Client: Which surface of this bacterial 4-carboxymuconolactone decarboxylase does my nanobody cover?

The target: MQTRREVLGDEHVDRATATATSFGRPWQEFITRYAWGGAWSRPGLDRRTRSAITLAALISMRAENEIGMHVRAALRNGLSVEEITEVFIHTAIYAGVPASNSAFAVARRVLQEEGAID

The starting nanobody: EVQLVESGGGLVQPGRSLTLSCAASGFTNFVLRAGWYRQAPGKQRELVALISFGSIDYADSVKGRFTISRDNAKNSIYLQMNSLRPEDTALYYCAKITTRISGTRFSPKYYWGQGTQVTVSS

Predicted starting complex, target first:
Amino acid sequence: MQTRREVLGDEHVDRATATATSFGRPWQEFITRYAWGGAWSRPGLDRRTRSAITLAALISMRAENEIGMHVRAALRNGLSVEEITEVFIHTAIYAGVPASNSAFAVARRVLQEEGAID
Amino acid sequence: EVQLVESGGGLVQPGRSLTLSCAASGFTNFVLRAGWYRQAPGKQRELVALISFGSIDYADSVKGRFTISRDNAKNSIYLQMNSLRPEDTALYYCAKITTRISGTRFSPKYYWGQGTQVTVSS
């Protein structure tokens, strides 16, 4: 849980926890143990690098619902707007322009909401 | 309307301390990228301390003496200035920085406060 809060922020985690239903609870426990406890907490790569990798993977999978959350997480982990843009551009070379173009639309909205761009 | 209001400036003797405050209104997530700049008479405005995407940078001339801090709940940043020297005399500006995207270029866009005067003299 601590790693999840450090990456996604307390507000996001509190909302997810507060809205959890009995149906969603087993999934939330799994995510907490495997993703946050098992991978994100490891010392072998820094949080900045893990965020860049996560964004590239989500773009390639066309996981648009998760891209927005991880753009916010990338800012929290210390990626600048310019660095996030470079991740999207580089990913387009291997995952295709349409995937990154969709990701840019999501990111622009999120970056505006976060006060990172005009 | 966006607004940045600095406070805490004044006249102090060398070796003393001051704390500057900057309160922001009209900005979302002000503390994501914000900092302190200063301008001495006849000189260009220069960086003093900057919070930028989780990193903190200081001008070499103030490292170890000045500390920037933030309070997200109050949408504010602070500059603790210790061991002040006459060369620290300047008008100190609070700044918010966003990224301006124009065509294919990225550039900073600065929003400035009015400044607070710090004078260090005997």

Consultant: It covers two helices and their connecting turn, around target L75 to T85, plus the acidic C-terminal tail ending at D118. Numbering is sequential along each chain. All structures and effects here are computed rather than measured, with each effect drawn from a comparison of predicted interfaces. Each candidate mutates the baseline, the best nanobody so far, and only improvements carry forward.

Client: Take N29K, F106N and K109H. Binder N29 grazes target E114, F106 rests on target E82 and T85, and K109 forms a salt bridge with target D118.

Consultant: The predicted effect is negative, and no reliable pose emerges. Losing both an aromatic surface and a charge pair could explain it.

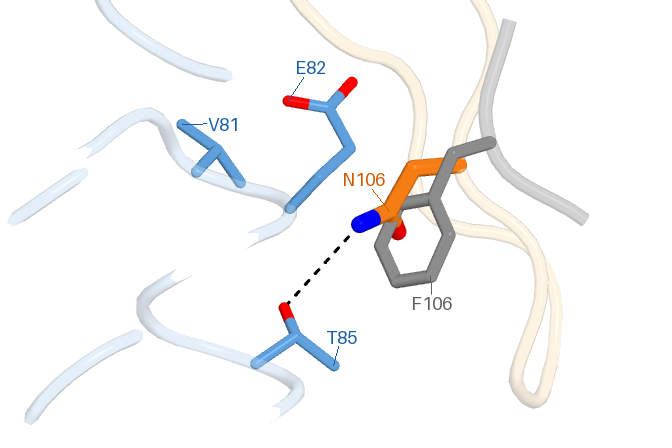
F106N is shown near target V81, E82 and T85, with the old side chain gray, the new one orange and target residues blue. In every panel, a dashed line is a polar contact in that particular model; only those that persist from model to model count as bonds in the text.

Client: What about L32P, F53L and Y111V? Binder L32 touches target A116, F53 covers target L75 and G78 to S80, and Y111 hydrogen-bonds to target D118.

Consultant: Computed binding goes down, and the placement is uncertain. Proline may distort CDR1, while the smaller replacements for the aromatics may leave gaps.

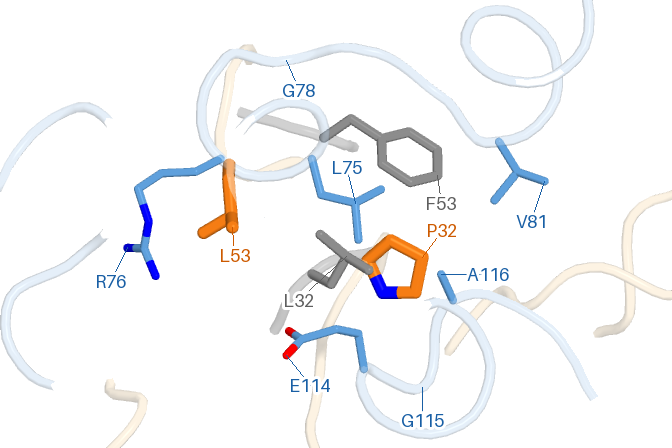
F53L and L32P are overlaid on the earlier pose, near target L75, G78 and A116.

Client: And F53H, T98I and K109Y? Binder F53 covers the target's turn, while T98 and K109 make polar contacts with target D118.

Consultant: Computed binding is about level, so the baseline stays. H53 hydrogen-bonds to the backbone of target L79. Target D118 loses its bonds to binder positions 98, 109 and 111, but touches I98 and gains a salt bridge from binder R100, which may compensate.

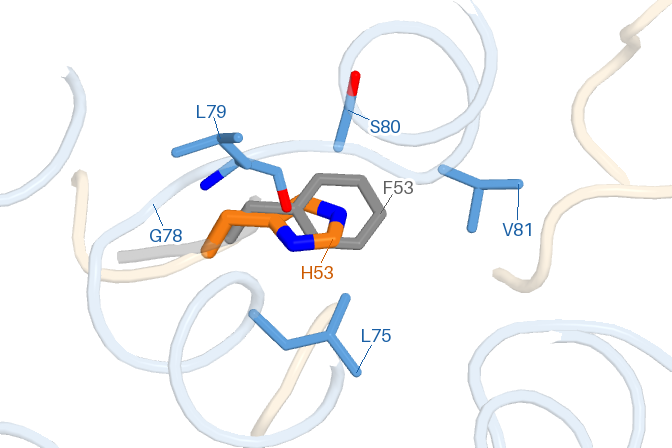
F53H appears beside target G78, L79 and S80.

Client: Consider T99V and I101L. Binder T99 touches target V81 and pairs backbone to backbone with target A116, while I101 grazes target V81 and I117.

Consultant: This candidate is predicted to bind worse. With no dependable pose, contacts cannot explain why such modest mutations hurt.

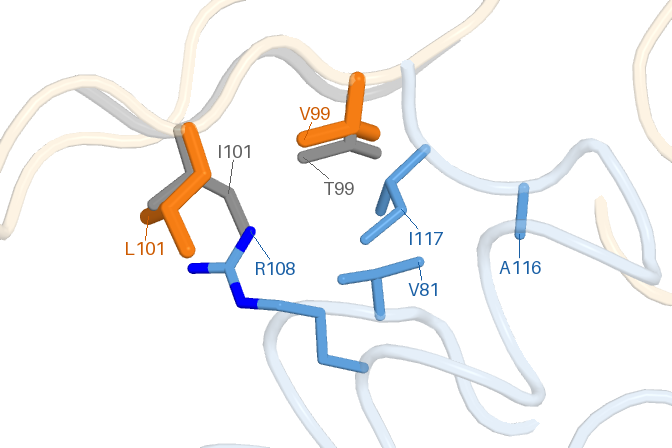
T99V and I101L are shown with target V81, A116 and I117.

Client: What about S52R and S55N in CDR2? Neither serine consistently touches the target.

Consultant: Computed binding goes up, and both join the baseline. N55 hydrogen-bonds to the backbone of target R76, while R52 makes no lasting contact. Nearby contacts rearrange: binder N29 bonds to the backbone of target E113, L32 shifts to target E114, and F53 trades target G78 for A116. Asparagine's longer reach may help, though neither mutation is tested alone.

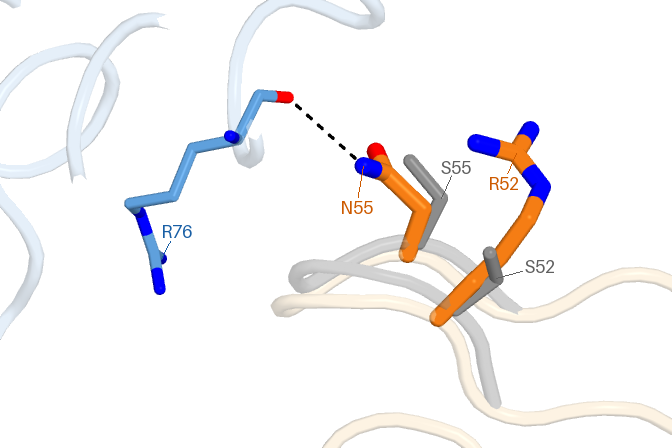
S55N and S52R appear with target R76, with the old binder overlaid on the new pose.

Client: And I101V with Y111F? Binder I101 skims target V81 and I117, and Y111 hydrogen-bonds to target D118.

Consultant: The predicted effect is negative. V101 still skims target I117, but F111 disengages, and binder K96 loses its bond to the backbone of target G115. The missing tyrosine hydroxyl, a good donor to carboxylates, is a plausible cause.

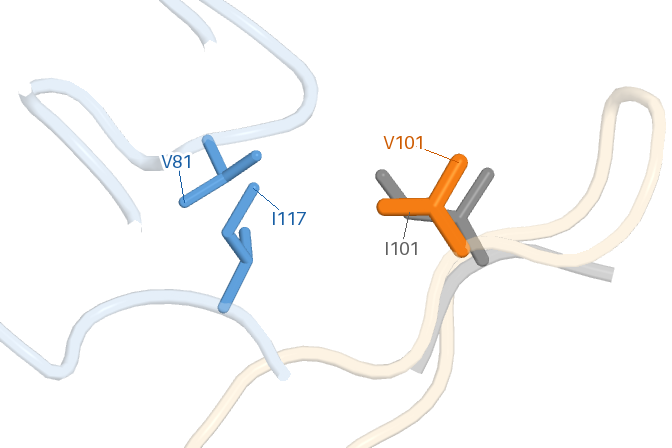
I101V is shown beside target V81 and I117.

Client: Take F53L and K96F. Binder F53 now lies against target L75 and A116, and K96 bonds to the backbone of target G115.

Consultant: Computed binding goes down sharply, leaving no trustworthy pose. Phenylalanine's side chain cannot donate lysine's hydrogen bond, and leucine may fit less well than a flat ring.

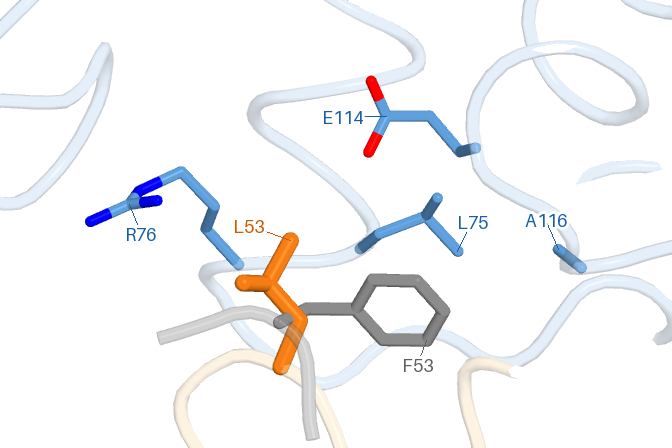
F53L appears among target L75, R76, E114 and A116.

Client: How about T98R, F106Y and Y111R? Binder T98 and Y111 hydrogen-bond to target D118, and F106 covers target V81, E82 and T85.

Consultant: It is predicted to bind far worse, with no clear placement. Arginines seem suited to an acidic tail, so fit may matter more here than added charge.

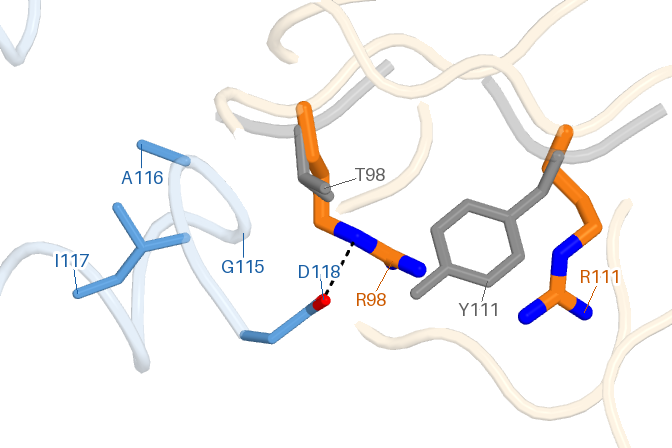
T98R and Y111R are shown along target G115 to D118.

Client: And T98H, F106M and K109E? Binder T98 touches target I117 and D118, F106 lies on the helix, and K109 pairs with target D118.

Consultant: The predicted effect is strongly negative, and the pose is unresolved. E109 may repel the aspartate that lysine attracts, although the other mutations could contribute.

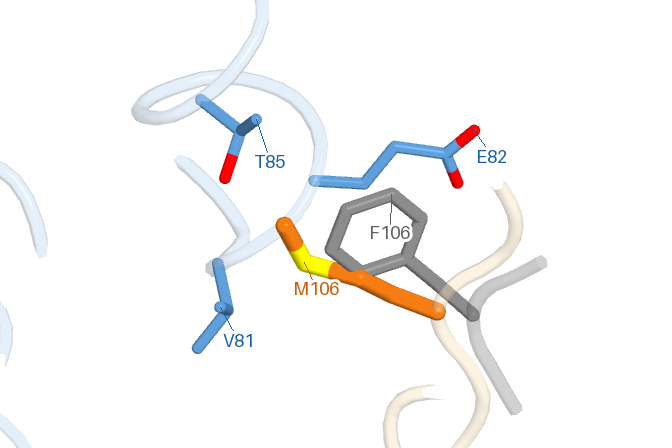
F106M is overlaid on the earlier pose, beside target V81, E82 and T85.

Client: Consider L32Y, T98V and T99V. Binder L32 touches target E114, T98 bonds to target D118, and T99 meets target V81 and A116.

Consultant: This candidate is predicted to bind better and becomes the baseline. Y32 lies over target L75, G115 and A116, and pairs backbone to backbone with target E114. V98 gives up the hydrogen bond and touches target A116, while V99 keeps threonine's contacts. The ring's coverage of a nonpolar patch may outweigh the lost bond.

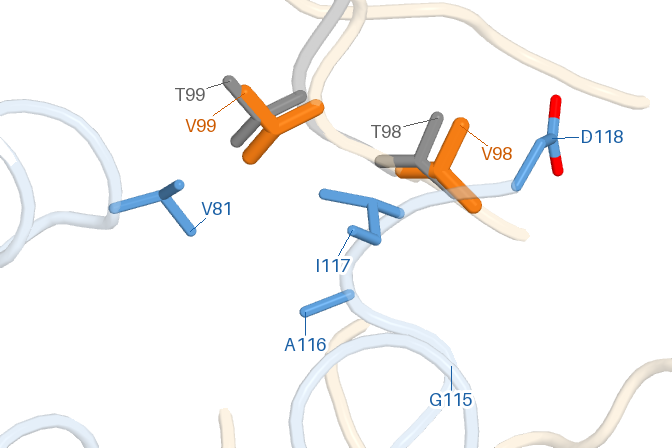
T98V and T99V appear with target V81, A116 and D118.

Client: What about Y32N, R33F and V98T? Binder Y32 covers that patch, R33 has no stable contact, and V98 touches target A116.

Consultant: The predicted effect is positive, so all three carry forward. F33 takes over target L75, G115 and A116, N32 hydrogen-bonds to the backbone and side chain of target E114, and T98 regains target D118. The likely advantage is keeping aromatic coverage while adding polar partners for the acids.

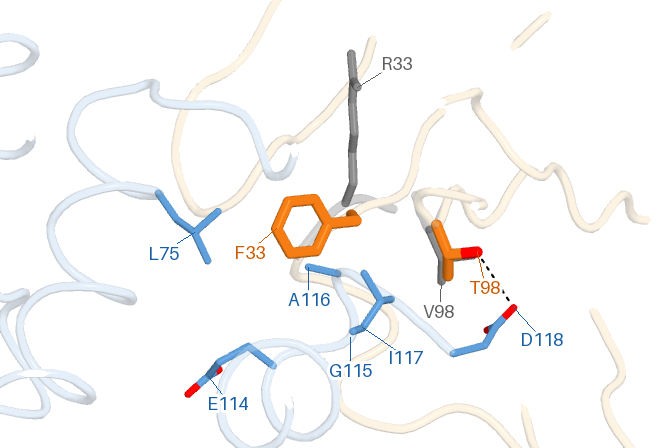
V98T and R33F are shown with target L75 and E114 to D118.

Client: And N55Q with V99F? Binder N55 bonds to the backbone of target R76, and V99 meets target V81 and A116.

Consultant: Computed binding goes down. Both positions keep their contacts, and Q55 adds target G78, but binder F106 loses target T85 and K109 loses its salt bridge. Extra bulk may push CDR3 out of position.

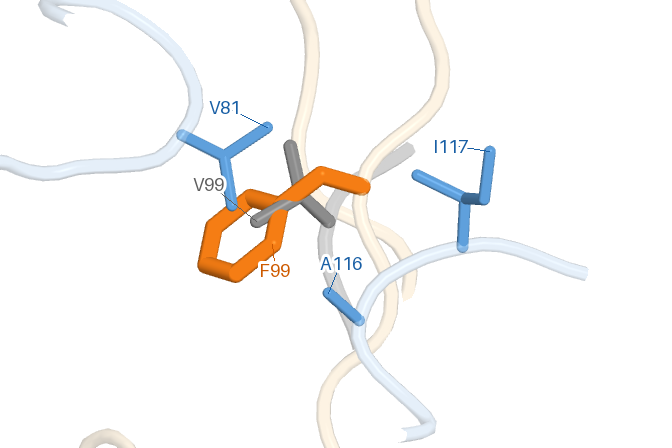
V99F appears beside target V81, A116 and I117.

Client: Take N32L, F33I and F106V. Binder N32 bonds to target E114, F33 covers the nonpolar patch, and F106 spans target V81, E82 and T85.

Consultant: It is predicted to bind much worse, without a credible pose. Hydrophobicity alone apparently cannot replace an amide and two broad rings.

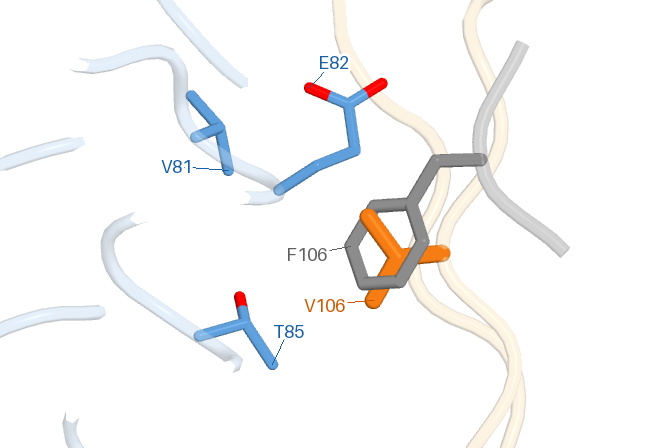
F106V is shown against target V81, E82 and T85.

Client: How about T28K and F33P? Binder T28 touches target E113, and F33 covers target L75, G115 and A116.

Consultant: Computed binding goes down steeply. K28 finds no regular partner, P33 only brushes target G115, and binder N32 loses its bonds to target E114. Proline probably both uncovers the patch and disturbs the neighbouring backbone.

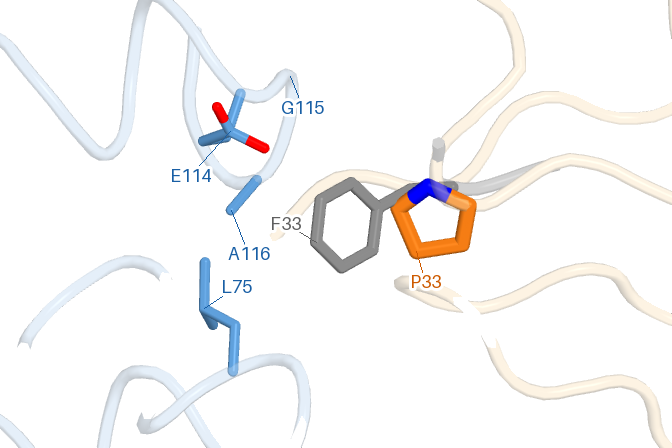
F33P appears with target L75, E114, G115 and A116.

Client: And V99L with Y111K? Binder V99 sits against target V81, and Y111 both touches and hydrogen-bonds to target D118.

Consultant: Here the predicted effect is negative. L99 keeps valine's contacts and adds target E82, but neither K111 nor binder T98 holds target D118. Flexible lysine may position the tail less well than tyrosine, despite its charge.

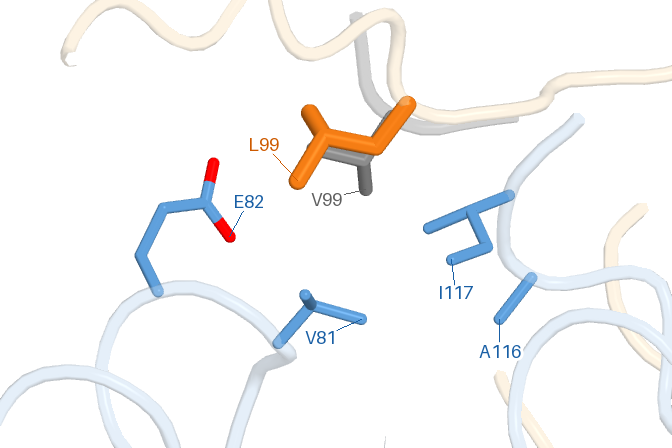
V99L is shown near target V81, E82 and A116.

Client: Consider N32Y, I97L and F106I. Binder N32 bonds to target E114, I97 grazes target G115, and F106 covers target V81, E82 and T85.

Consultant: This one is predicted to bind far worse. Y32 merely skims target E114, L97 still grazes target G115, and I106 misses target V81. Tyrosine at 32 belongs to an earlier baseline, but F33 now occupies its patch, which may leave nothing to offset the lost hydrogen bonds.

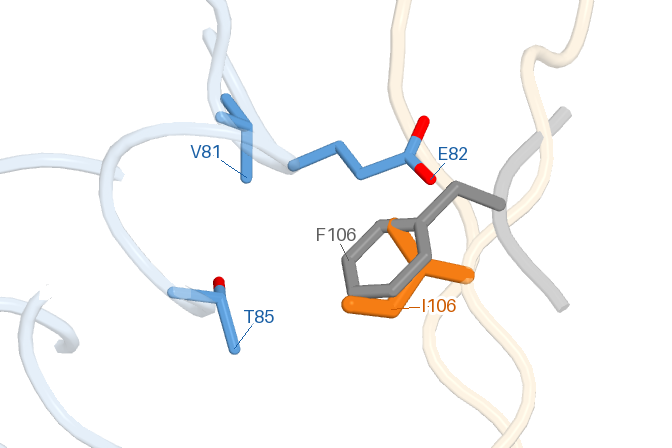
F106I appears beside target V81, E82 and T85.

Client: What about F33N, I101F and Y111E? Binder F33 covers the nonpolar patch, I101 brushes target V81, and Y111 holds target D118.

Consultant: The predicted effect is strongly negative. F101 settles against target V81 and I117, but N33 and E111 lose touch with the target. The new packing probably cannot make up for the lost rings and an acid placed near the acidic tail.

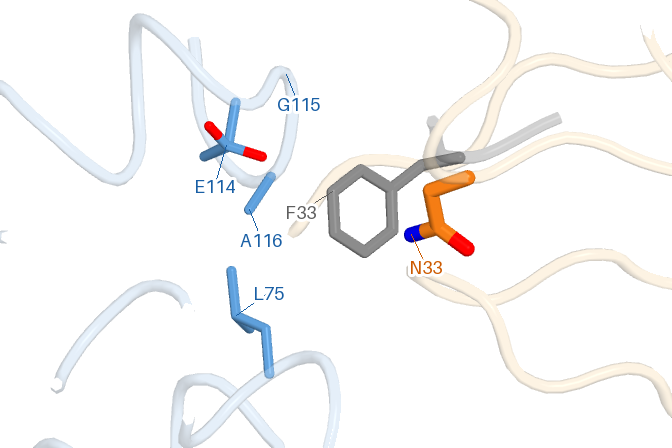
F33N is shown with target L75, G115 and A116.

Client: Which candidate comes out best overall?

Consultant: The one that differs from the start by L32N, R33F, S52R, S55N and T99V. It is predicted to bind far better than the start, with moderate confidence in its modelled interface.

Its sequence: EVQLVESGGGLVQPGRSLTLSCAASGFTNFVNFAGWYRQAPGKQRELVALIRFGNIDYADSVKGRFTISRDNAKNSIYLQMNSLRPEDTALYYCAKITVRISGTRFSPKYYWGQGTQVTVSS

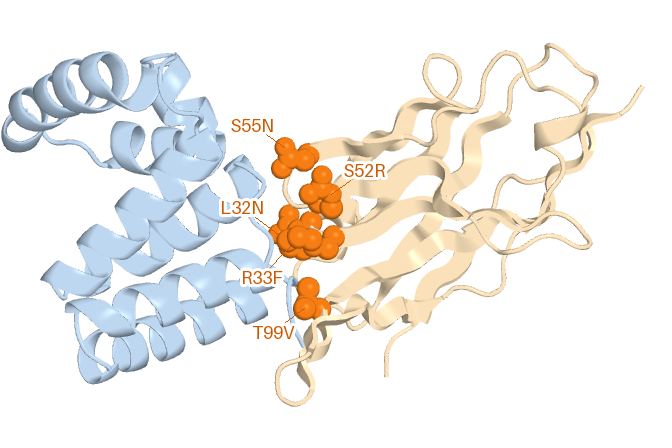
The whole final complex shows the target in pale blue, the binder in pale orange and side chains changed from the start as orange spheres.

Client: So what does this target want from a binder?

Consultant: The mutations come in groups, so individual preferences are inferences. The predictions favor aromatic rings on the binder: F33 over target L75, G115 and A116, F53 against target R72, L75, R76 and E114, and F106 across target V81, E82 and T85.

They also favor well-placed polar partners for the tail: binder N32 for target E114, K96 for the backbone of target G115, and T98, K109 and Y111 around target D118. Binder N55 reaches the backbone of target R76, and a compact residue such as V99 touches target V81 while its backbone pairs with target A116.

Avoid proline at binder 32 or 33, extra bulk at 99, aliphatic replacements for the rings, and acids facing target D118. Do not count on added positive charge to replace a hydrogen bond that already fits.